# Fitting a nanobody to the sheet of ribosomal protein bS6

A lone tryptophan sits on the β-sheet of the target, small ribosomal subunit protein bS6 from Spirochaetia, among a mix of greasy and charged neighbours. The binder is a nanobody (VHH). Every structure and outcome here is computed, and none has been measured.

Target sequence: MKNYELITILKESESVEETVNTVQEIIKRYNGQVSNQETWGRKNLNYARQDINTGSFHLFQCKMPAESVKEVARELKIQGGLLQFMIKAVA

Starting binder: QWQLVESGGGLVQAGGSLRLSCTASGFVTYYLRIGWYRQTAGNEREWVAFIDLFDKIKYADSVKGRFTISRDNAKNTVYLQMNSLKPEDTAVYYCAALPAWRDELSWGQGTPVTVSS

The predicted pose of the binder on its target:
């Protein structure tokens, strides 16, 4: 079991709460445990005010077997409610 | 406590190159975007280039083709390679980042760049 932080950008046009729950269930499905979930809120990714790109940002602090990371990532890629995500190993 | 620390500024002749570095320290390793602004005396800070958490890059039109932003995630460092420098590139260059849990940019102390003719 190693510590990971998962950062997600979720679509606001869909239920953010349902997507958060789905992410947690995917982690659990592959023998992971979510220890903390933080909602960082809506962020504007427009760097020059000419290009608007927004979503709801969430952090998931979790533990899972290192071999589960690829499977969790695969499942997350097909979730319709996610715009993007990143999984980072932490100490 | 967390901070942004710039380095690499200096005096360079027109047509020359400089490489700026910005290192993020403290507990903050997640930036929605991080990059560079610049400011001349009496003017507002002007954005130059950004790289976001997912490696999407944007440049101001005035620097496209001459400046390159890159990131070394292992060092929590963002670089600005400035080539073909012009006297109008003379400014104080600021590292700026938008942390994922905040709605306001955080700023470094600035590093002066002077391009002489």

Numbering runs sequentially along each chain, without an antibody scheme. Residues belong to the binder unless marked as the target's, and "the parent" is the best design so far.

## The three binding loops

Trial 1 makes L53H and K56N in CDR2 and D103Y in CDR3. The starting binder has no reliable placement, so its residues have no assignable contacts. With these mutations, it is predicted to bind less strongly. The variant cannot be placed reliably either, leaving the cause open.

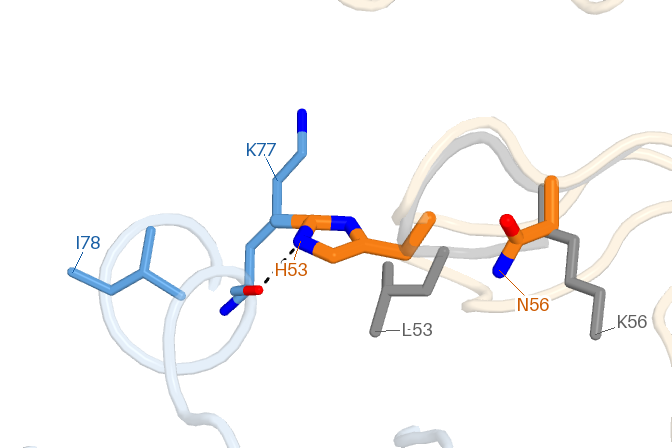
L53H and K56N near target K77 and I78, with the old binder overlaid on the new pose (old side chains gray, new ones orange, target residues blue). In every panel, a dashed line is a polar contact in that particular model; the text goes by what most predictions agree on, which may be fewer bonds.

Trial 2 combines K56S with the CDR3 mutations L98T and A100D. The short version: likely worse binding. CDR3 becomes more polar, but there is no trustworthy interface to show whether that matters.

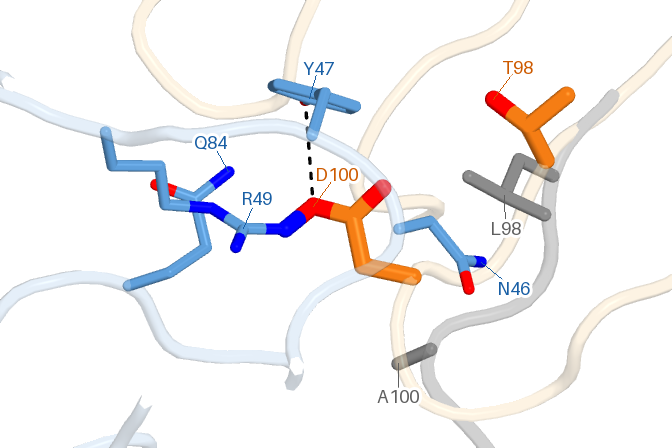
A100D and L98T in an overlay near target N46, Y47 and R49.

Trial 3 puts charges into CDR1 (Y30K, R33D) and CDR2 (F54R). The set weakens predicted binding. Placement remains uncertain, and either losing two rings or reversing a charge could be responsible.

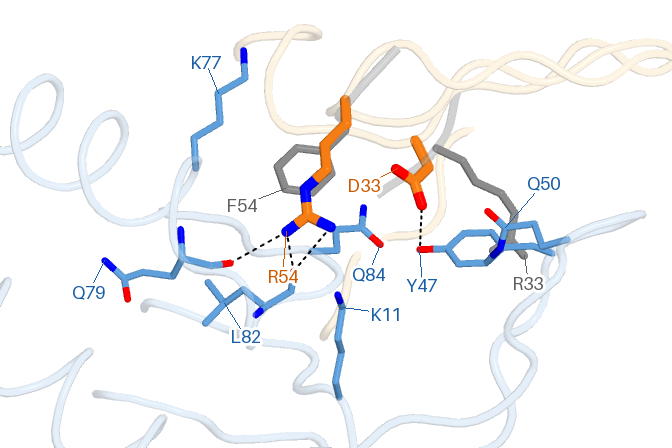
F54R and R33D in an overlay near target Y47, L82 and Q84.

Trial 4 changes only CDR3, with A100P and D103S. With this pair included, the binder is expected to underperform the parent. No dependable contacts emerge to explain why.

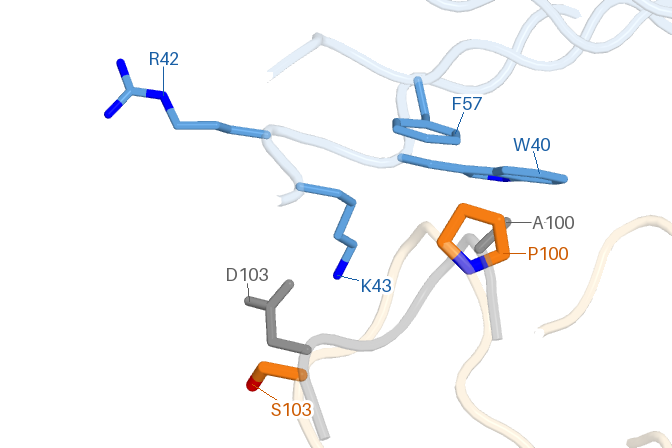
A100P and D103S near target W40, R42 and K43.

Trial 5 makes one aromatic residue in each loop aliphatic: Y30L, F54L and W101I. The computed effect on binding is negative. The complex is still too uncertain to interpret, and the starting binder remains the parent.

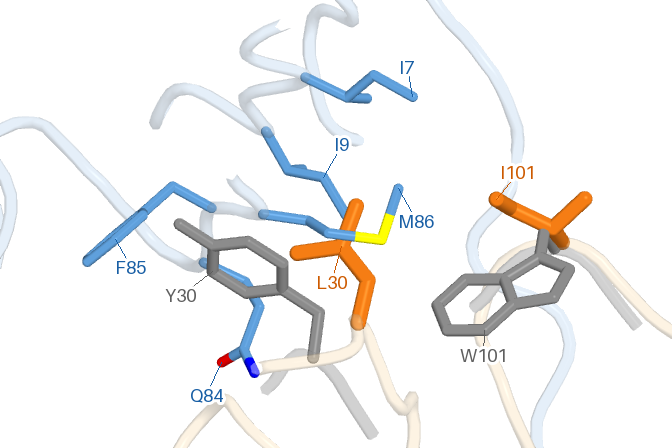
Y30L and W101I in an overlay near target I7, I9 and M86.

Trial 6 pairs Y31I in CDR1 with A100P. In predicted binding, it far outperforms the parent, and both mutations are carried forward. The binder now has a defined position, with P100 against target W40 and a backbone hydrogen bond to target K43. Proline plausibly stiffens the loop while offering the indole a nonpolar ring. I31 makes no lasting contact and may act through loop shape. Since A100P also appears in trial 4, it cannot take the credit alone.

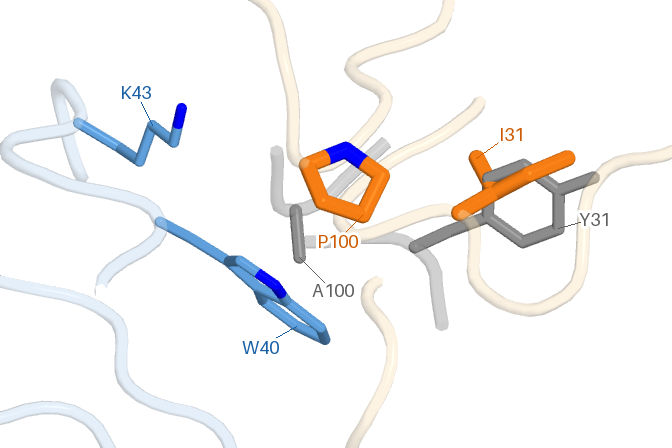
A100P and Y31I with target W40 and K43.

## The sheet face and its neighbouring loop

Trial 7 makes Y30R and L53I. In the parent, Y30 hydrogen-bonds to target E5 and lies against target E5, I7 and W40, while L53 touches target I7 and M86. Mutated this way, the binder is predicted to bind less strongly. R30 forms a salt bridge with target E5 and meets target W40 and L59, and I53 touches target I7 and W40. The binder shifts, bringing F54 onto target I7 but taking L98 off target K43. The new charge pair apparently does not repay the altered packing.

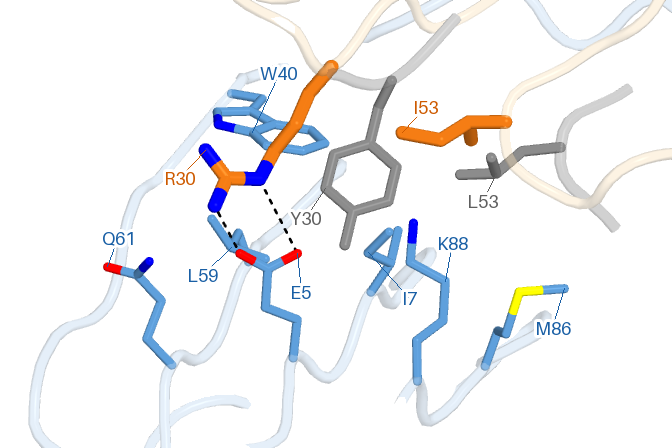
Y30R and L53I with target E5, I7, W40 and L59.

Trial 8 combines Y30H, R33M and F54Y. Besides the contacts of Y30, this involves R33, which hydrogen-bonds to the target N44 backbone and touches target Y47, and F54, which covers target I9, Q84, F85 and M86. In short, binding is likely much worse. The binder loses its defined position, perhaps because a hydrogen bond is removed and a hydroxyl enters a mostly greasy patch.

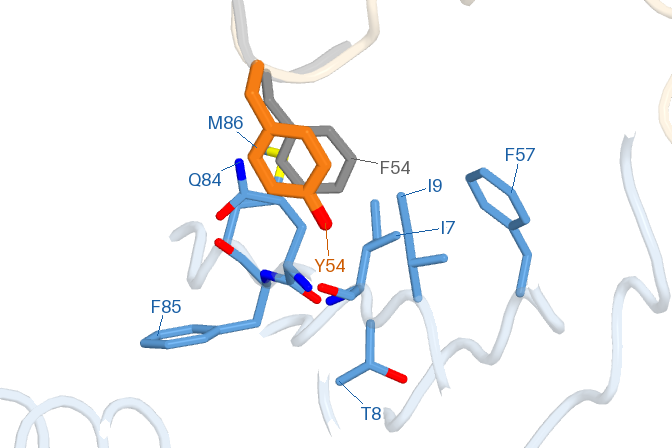
F54Y overlaid on the parent's pose, with target I9, Q84, F85 and M86.

Trial 9 makes D52F, K58L and L98D. D52 grazes target Y47, K58 rests on that ring, and L98 lies against target K43. These mutations sharply weaken modelled binding. No reliable placement remains. Aspartate might seem a natural partner for lysine, but it probably cannot replace leucine's nonpolar contact.

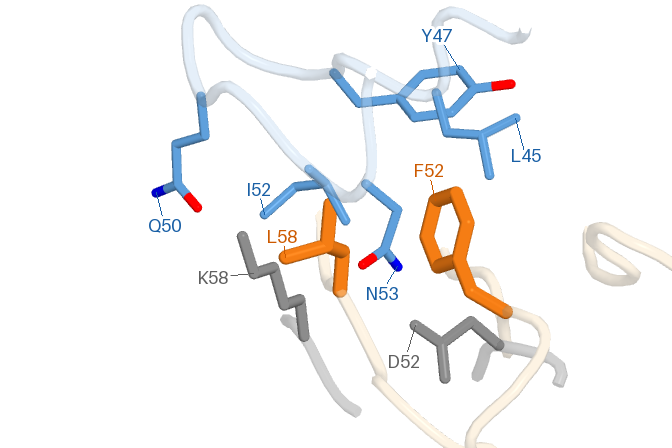
K58L and D52F near target L45, Y47 and Q50.

Trial 10 makes L32I, F50M and L53V. L32 touches target W40, K43 and F57, F50 sits on target Y47, and L53 meets target I7 and M86. With all three included, the binder is expected to outbind the parent, and it becomes the new parent. I32 keeps target W40 and F57, M50 keeps target Y47, V53 keeps target I7, and F54 now reaches target I7 too. Trimmer hydrophobic side chains may let the loops seat better, though no single mutation is isolated.

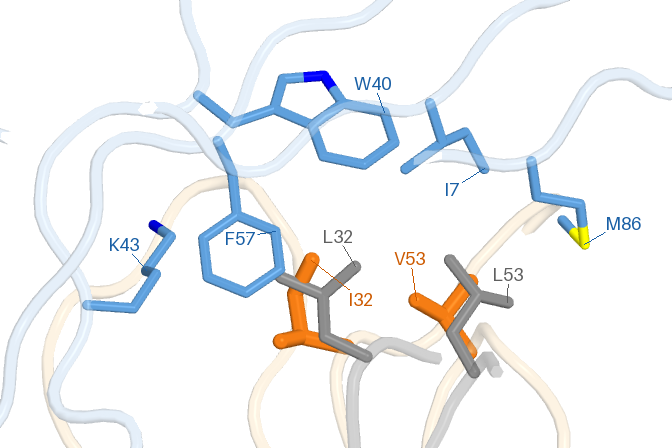
L32I and L53V with target I7, W40 and F57.

Trial 11 introduces Y30R and L98R, replacing the tyrosine on target E5, I7 and W40 and the leucine on target K43. The predicted effect is strongly negative. The binder has no settled position. R30 allows one in trial 7, so suspicion falls on the positive charge of R98 beside target K43.

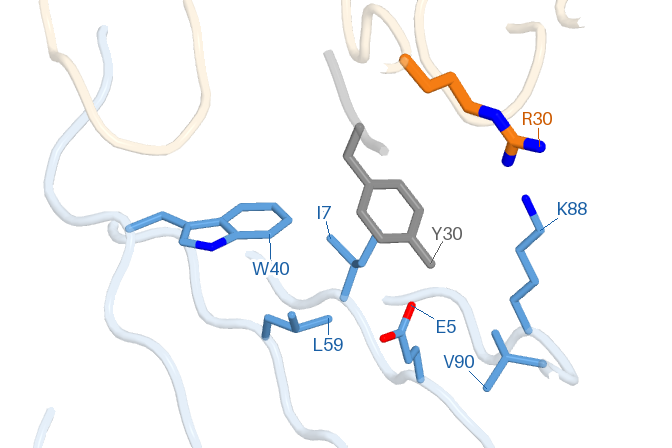
Y30R overlaid on the parent's pose, with target E5, I7 and W40.

Trial 12 couples Y30R with V53I, enlarging the valine that touches target I7. This pair ranks below the parent in computed binding. R30 again pairs with target E5 and touches target W40 and L59, I53 adds target W40, and I32 gains target K43. Extra contacts need not help, and the tyrosine's fit against target I7 may matter more.

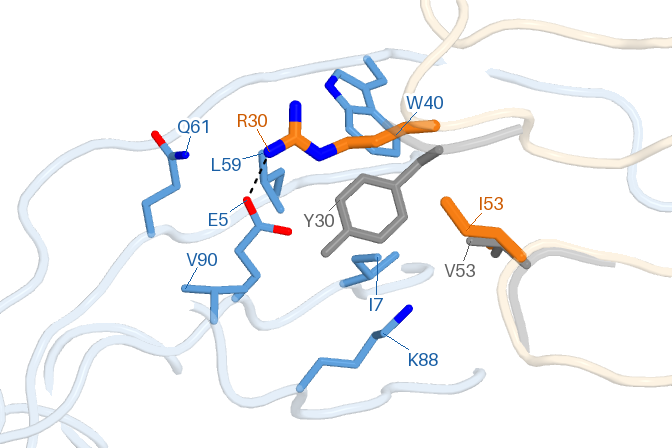
Y30R and V53I with target E5, I7, W40 and L59.

## Around target I7 and K43

Trial 13 makes V53G and R102A. V53 touches target I7, and R102 in CDR3 makes a backbone hydrogen bond to target K43. So changed, the binder is predicted to bind far less strongly. It cannot be placed with confidence. Glycine removes a nonpolar contact and may loosen CDR2. Alanine could keep the backbone bond, although the arginine may also support its own loop.

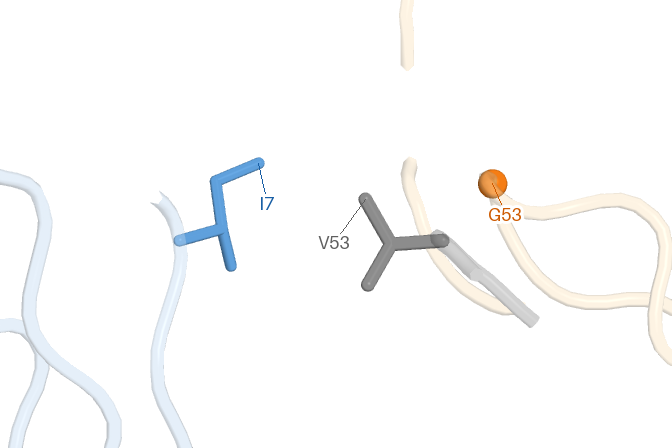
V53G overlaid on the parent's pose, with target I7.

Trial 14 changes those same contacts through V53Y and R102N, and adds Y30D at the tyrosine bonded to target E5. The upshot is likely much worse binding. No dependable complex results. Aspartate may repel target E5, and tyrosine may be too bulky at position 53.

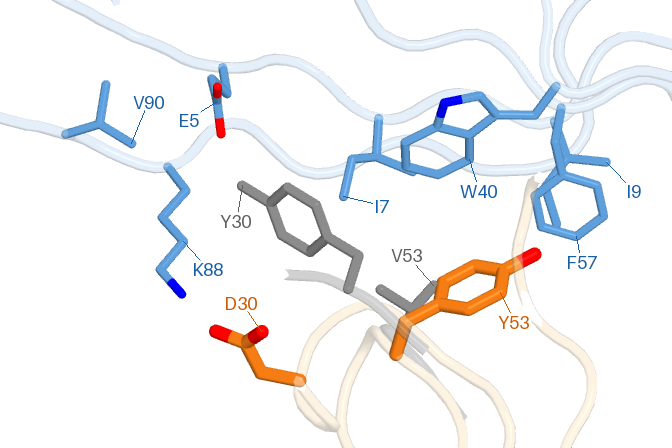
Y30D and V53Y overlaid on the parent's pose, with target E5, I7 and W40.

Trial 15 makes R33I and F54L. R33 bonds to the target N44 backbone, and F54 spans target I7, I9, Q84, F85 and M86. The pair greatly weakens predicted binding. I33 touches target L45 without a hydrogen bond, and L54 misses target F85 and M86. As the binder shifts, Y30, I32 and V53 gain target L59, K43 and F57 respectively, but W47, M50 and K58 all leave target Y47. One or both original residues probably keep the binder aligned across sheet and loop.

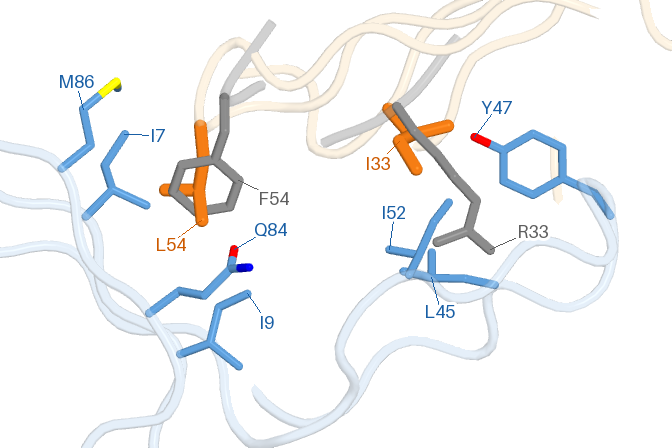
F54L and R33I with target I7, I9, L45 and Y47.

## From target E5 to target Y47

Trial 16 makes V28I, Y30F and M50F. V28 in CDR1 has no consistent contact, Y30 bonds to target E5, and M50 rests on target Y47. Carrying this set, the binder is expected to fall far short of the parent. Its placement becomes uncertain. F50 is compatible with a defined complex in trial 6, which makes the lost Y30 hydroxyl a plausible but unproven cause.

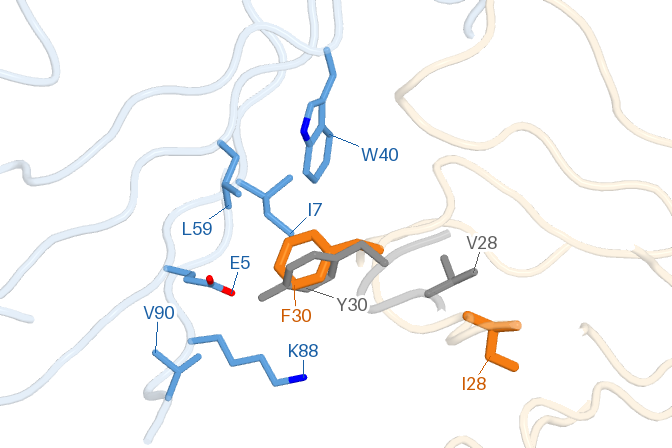
Y30F and V28I overlaid on the parent's pose, with target E5, I7 and W40.

Trial 17 pairs Y30D with K58W, changing residues that touch target E5 and Y47 respectively. The modelled effect on binding is strongly negative. There is no reliable pose to inspect, but repulsion from target E5 and crowding at target Y47 are both possible.

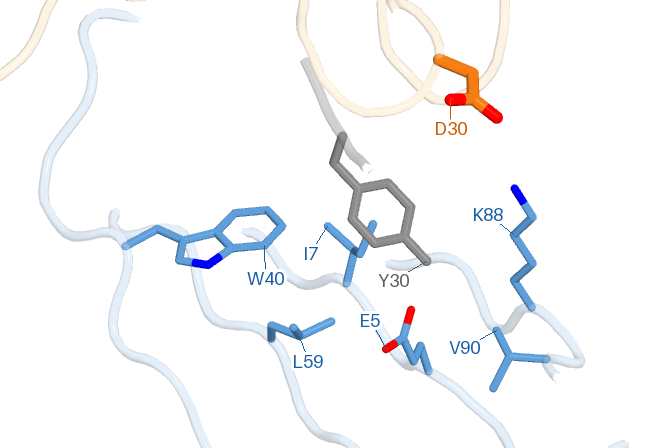
Y30D overlaid on the parent's pose, with target E5, I7 and W40.

Trial 18 makes F54S and D103F. F54 covers the patch around target I9 and M86, while D103 only brushes target R42 and K43. The variant stands far below the parent in predicted binding. It finds no settled position, most plausibly because small, polar serine cannot cover that patch, though F103 may contribute.

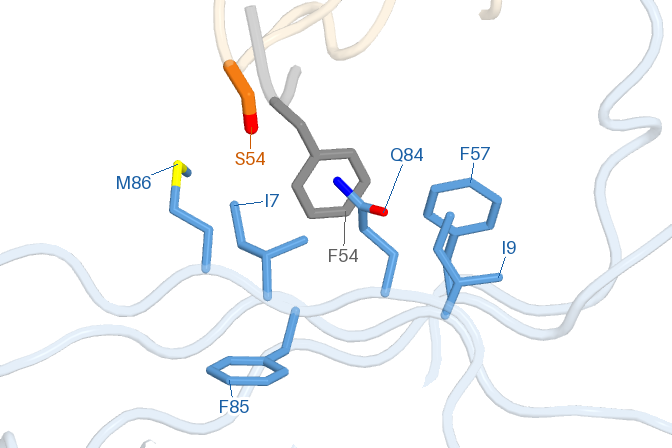
F54S overlaid on the parent's pose, with target I7, I9, F85 and M86.

Trial 19 combines Y30R, M50W and D103E, at the contacts with target E5, target Y47, and target R42 and K43 respectively. With these mutations, the binder is predicted to bind less strongly. R30 forms its salt bridge and touches target W40, W50 merely grazes target D51, and E103 bonds backbone to backbone with target N44. The binder shifts, and I32 gains target K43. R33 and framework Y37 trade hydrogen bonds to the target backbone for packing on target L45 and Y47, and framework W47 leaves target Y47. The bulk of W50 may be disturbing the hold on this loop.

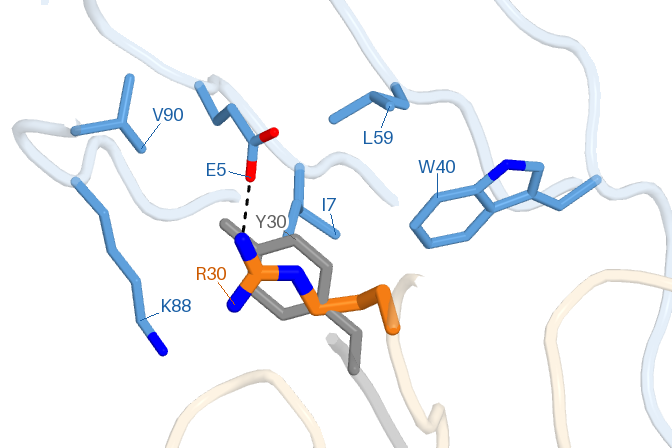
Y30R with target E5, I7 and W40.

## The whole interface

The best design comes from trial 10 and carries Y31I, L32I, F50M, L53V and A100P. It is predicted to bind far better than the start, with moderate confidence in the modelled interface.

Final binder: QWQLVESGGGLVQAGGSLRLSCTASGFVTYIIRIGWYRQTAGNEREWVAMIDVFDKIKYADSVKGRFTISRDNAKNTVYLQMNSLKPEDTAVYYCAALPPWRDELSWGQGTPVTVSS

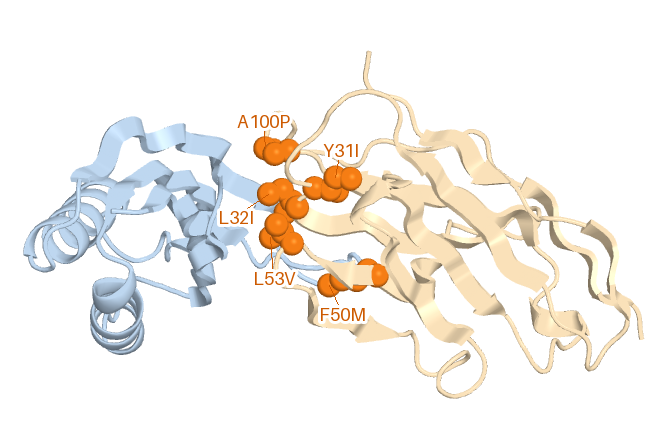
The final complex, with the target pale blue, the binder pale orange and side chains that differ from the start as orange spheres.

On the sheet, the predictions favor two aromatic anchors: tyrosine at 30, which bonds to target E5 while covering target I7 and W40, and phenylalanine at 54, which spans target I7, I9, Q84, F85 and M86. Compact hydrophobic residues fill in around them, with I32 on target W40 and F57, V53 on target I7, and P100 on target W40. Target K43 takes nonpolar contact from L98 and backbone hydrogen bonds from P100 and R102.

On the neighbouring loop, they favor hydrogen bonds from R33 and Y37 to the target backbone, with W47, M50 and K58 gathered around target Y47.

Because every trial changes several residues, the cautions are inferences. The predictions argue against replacing Y30, even to gain a salt bridge, and against shrinking F54 or making it polar. They also disfavor losing R33, charging position 98, putting glycine or a ring at 53, and crowding target Y47 with tryptophan at 50 or 58.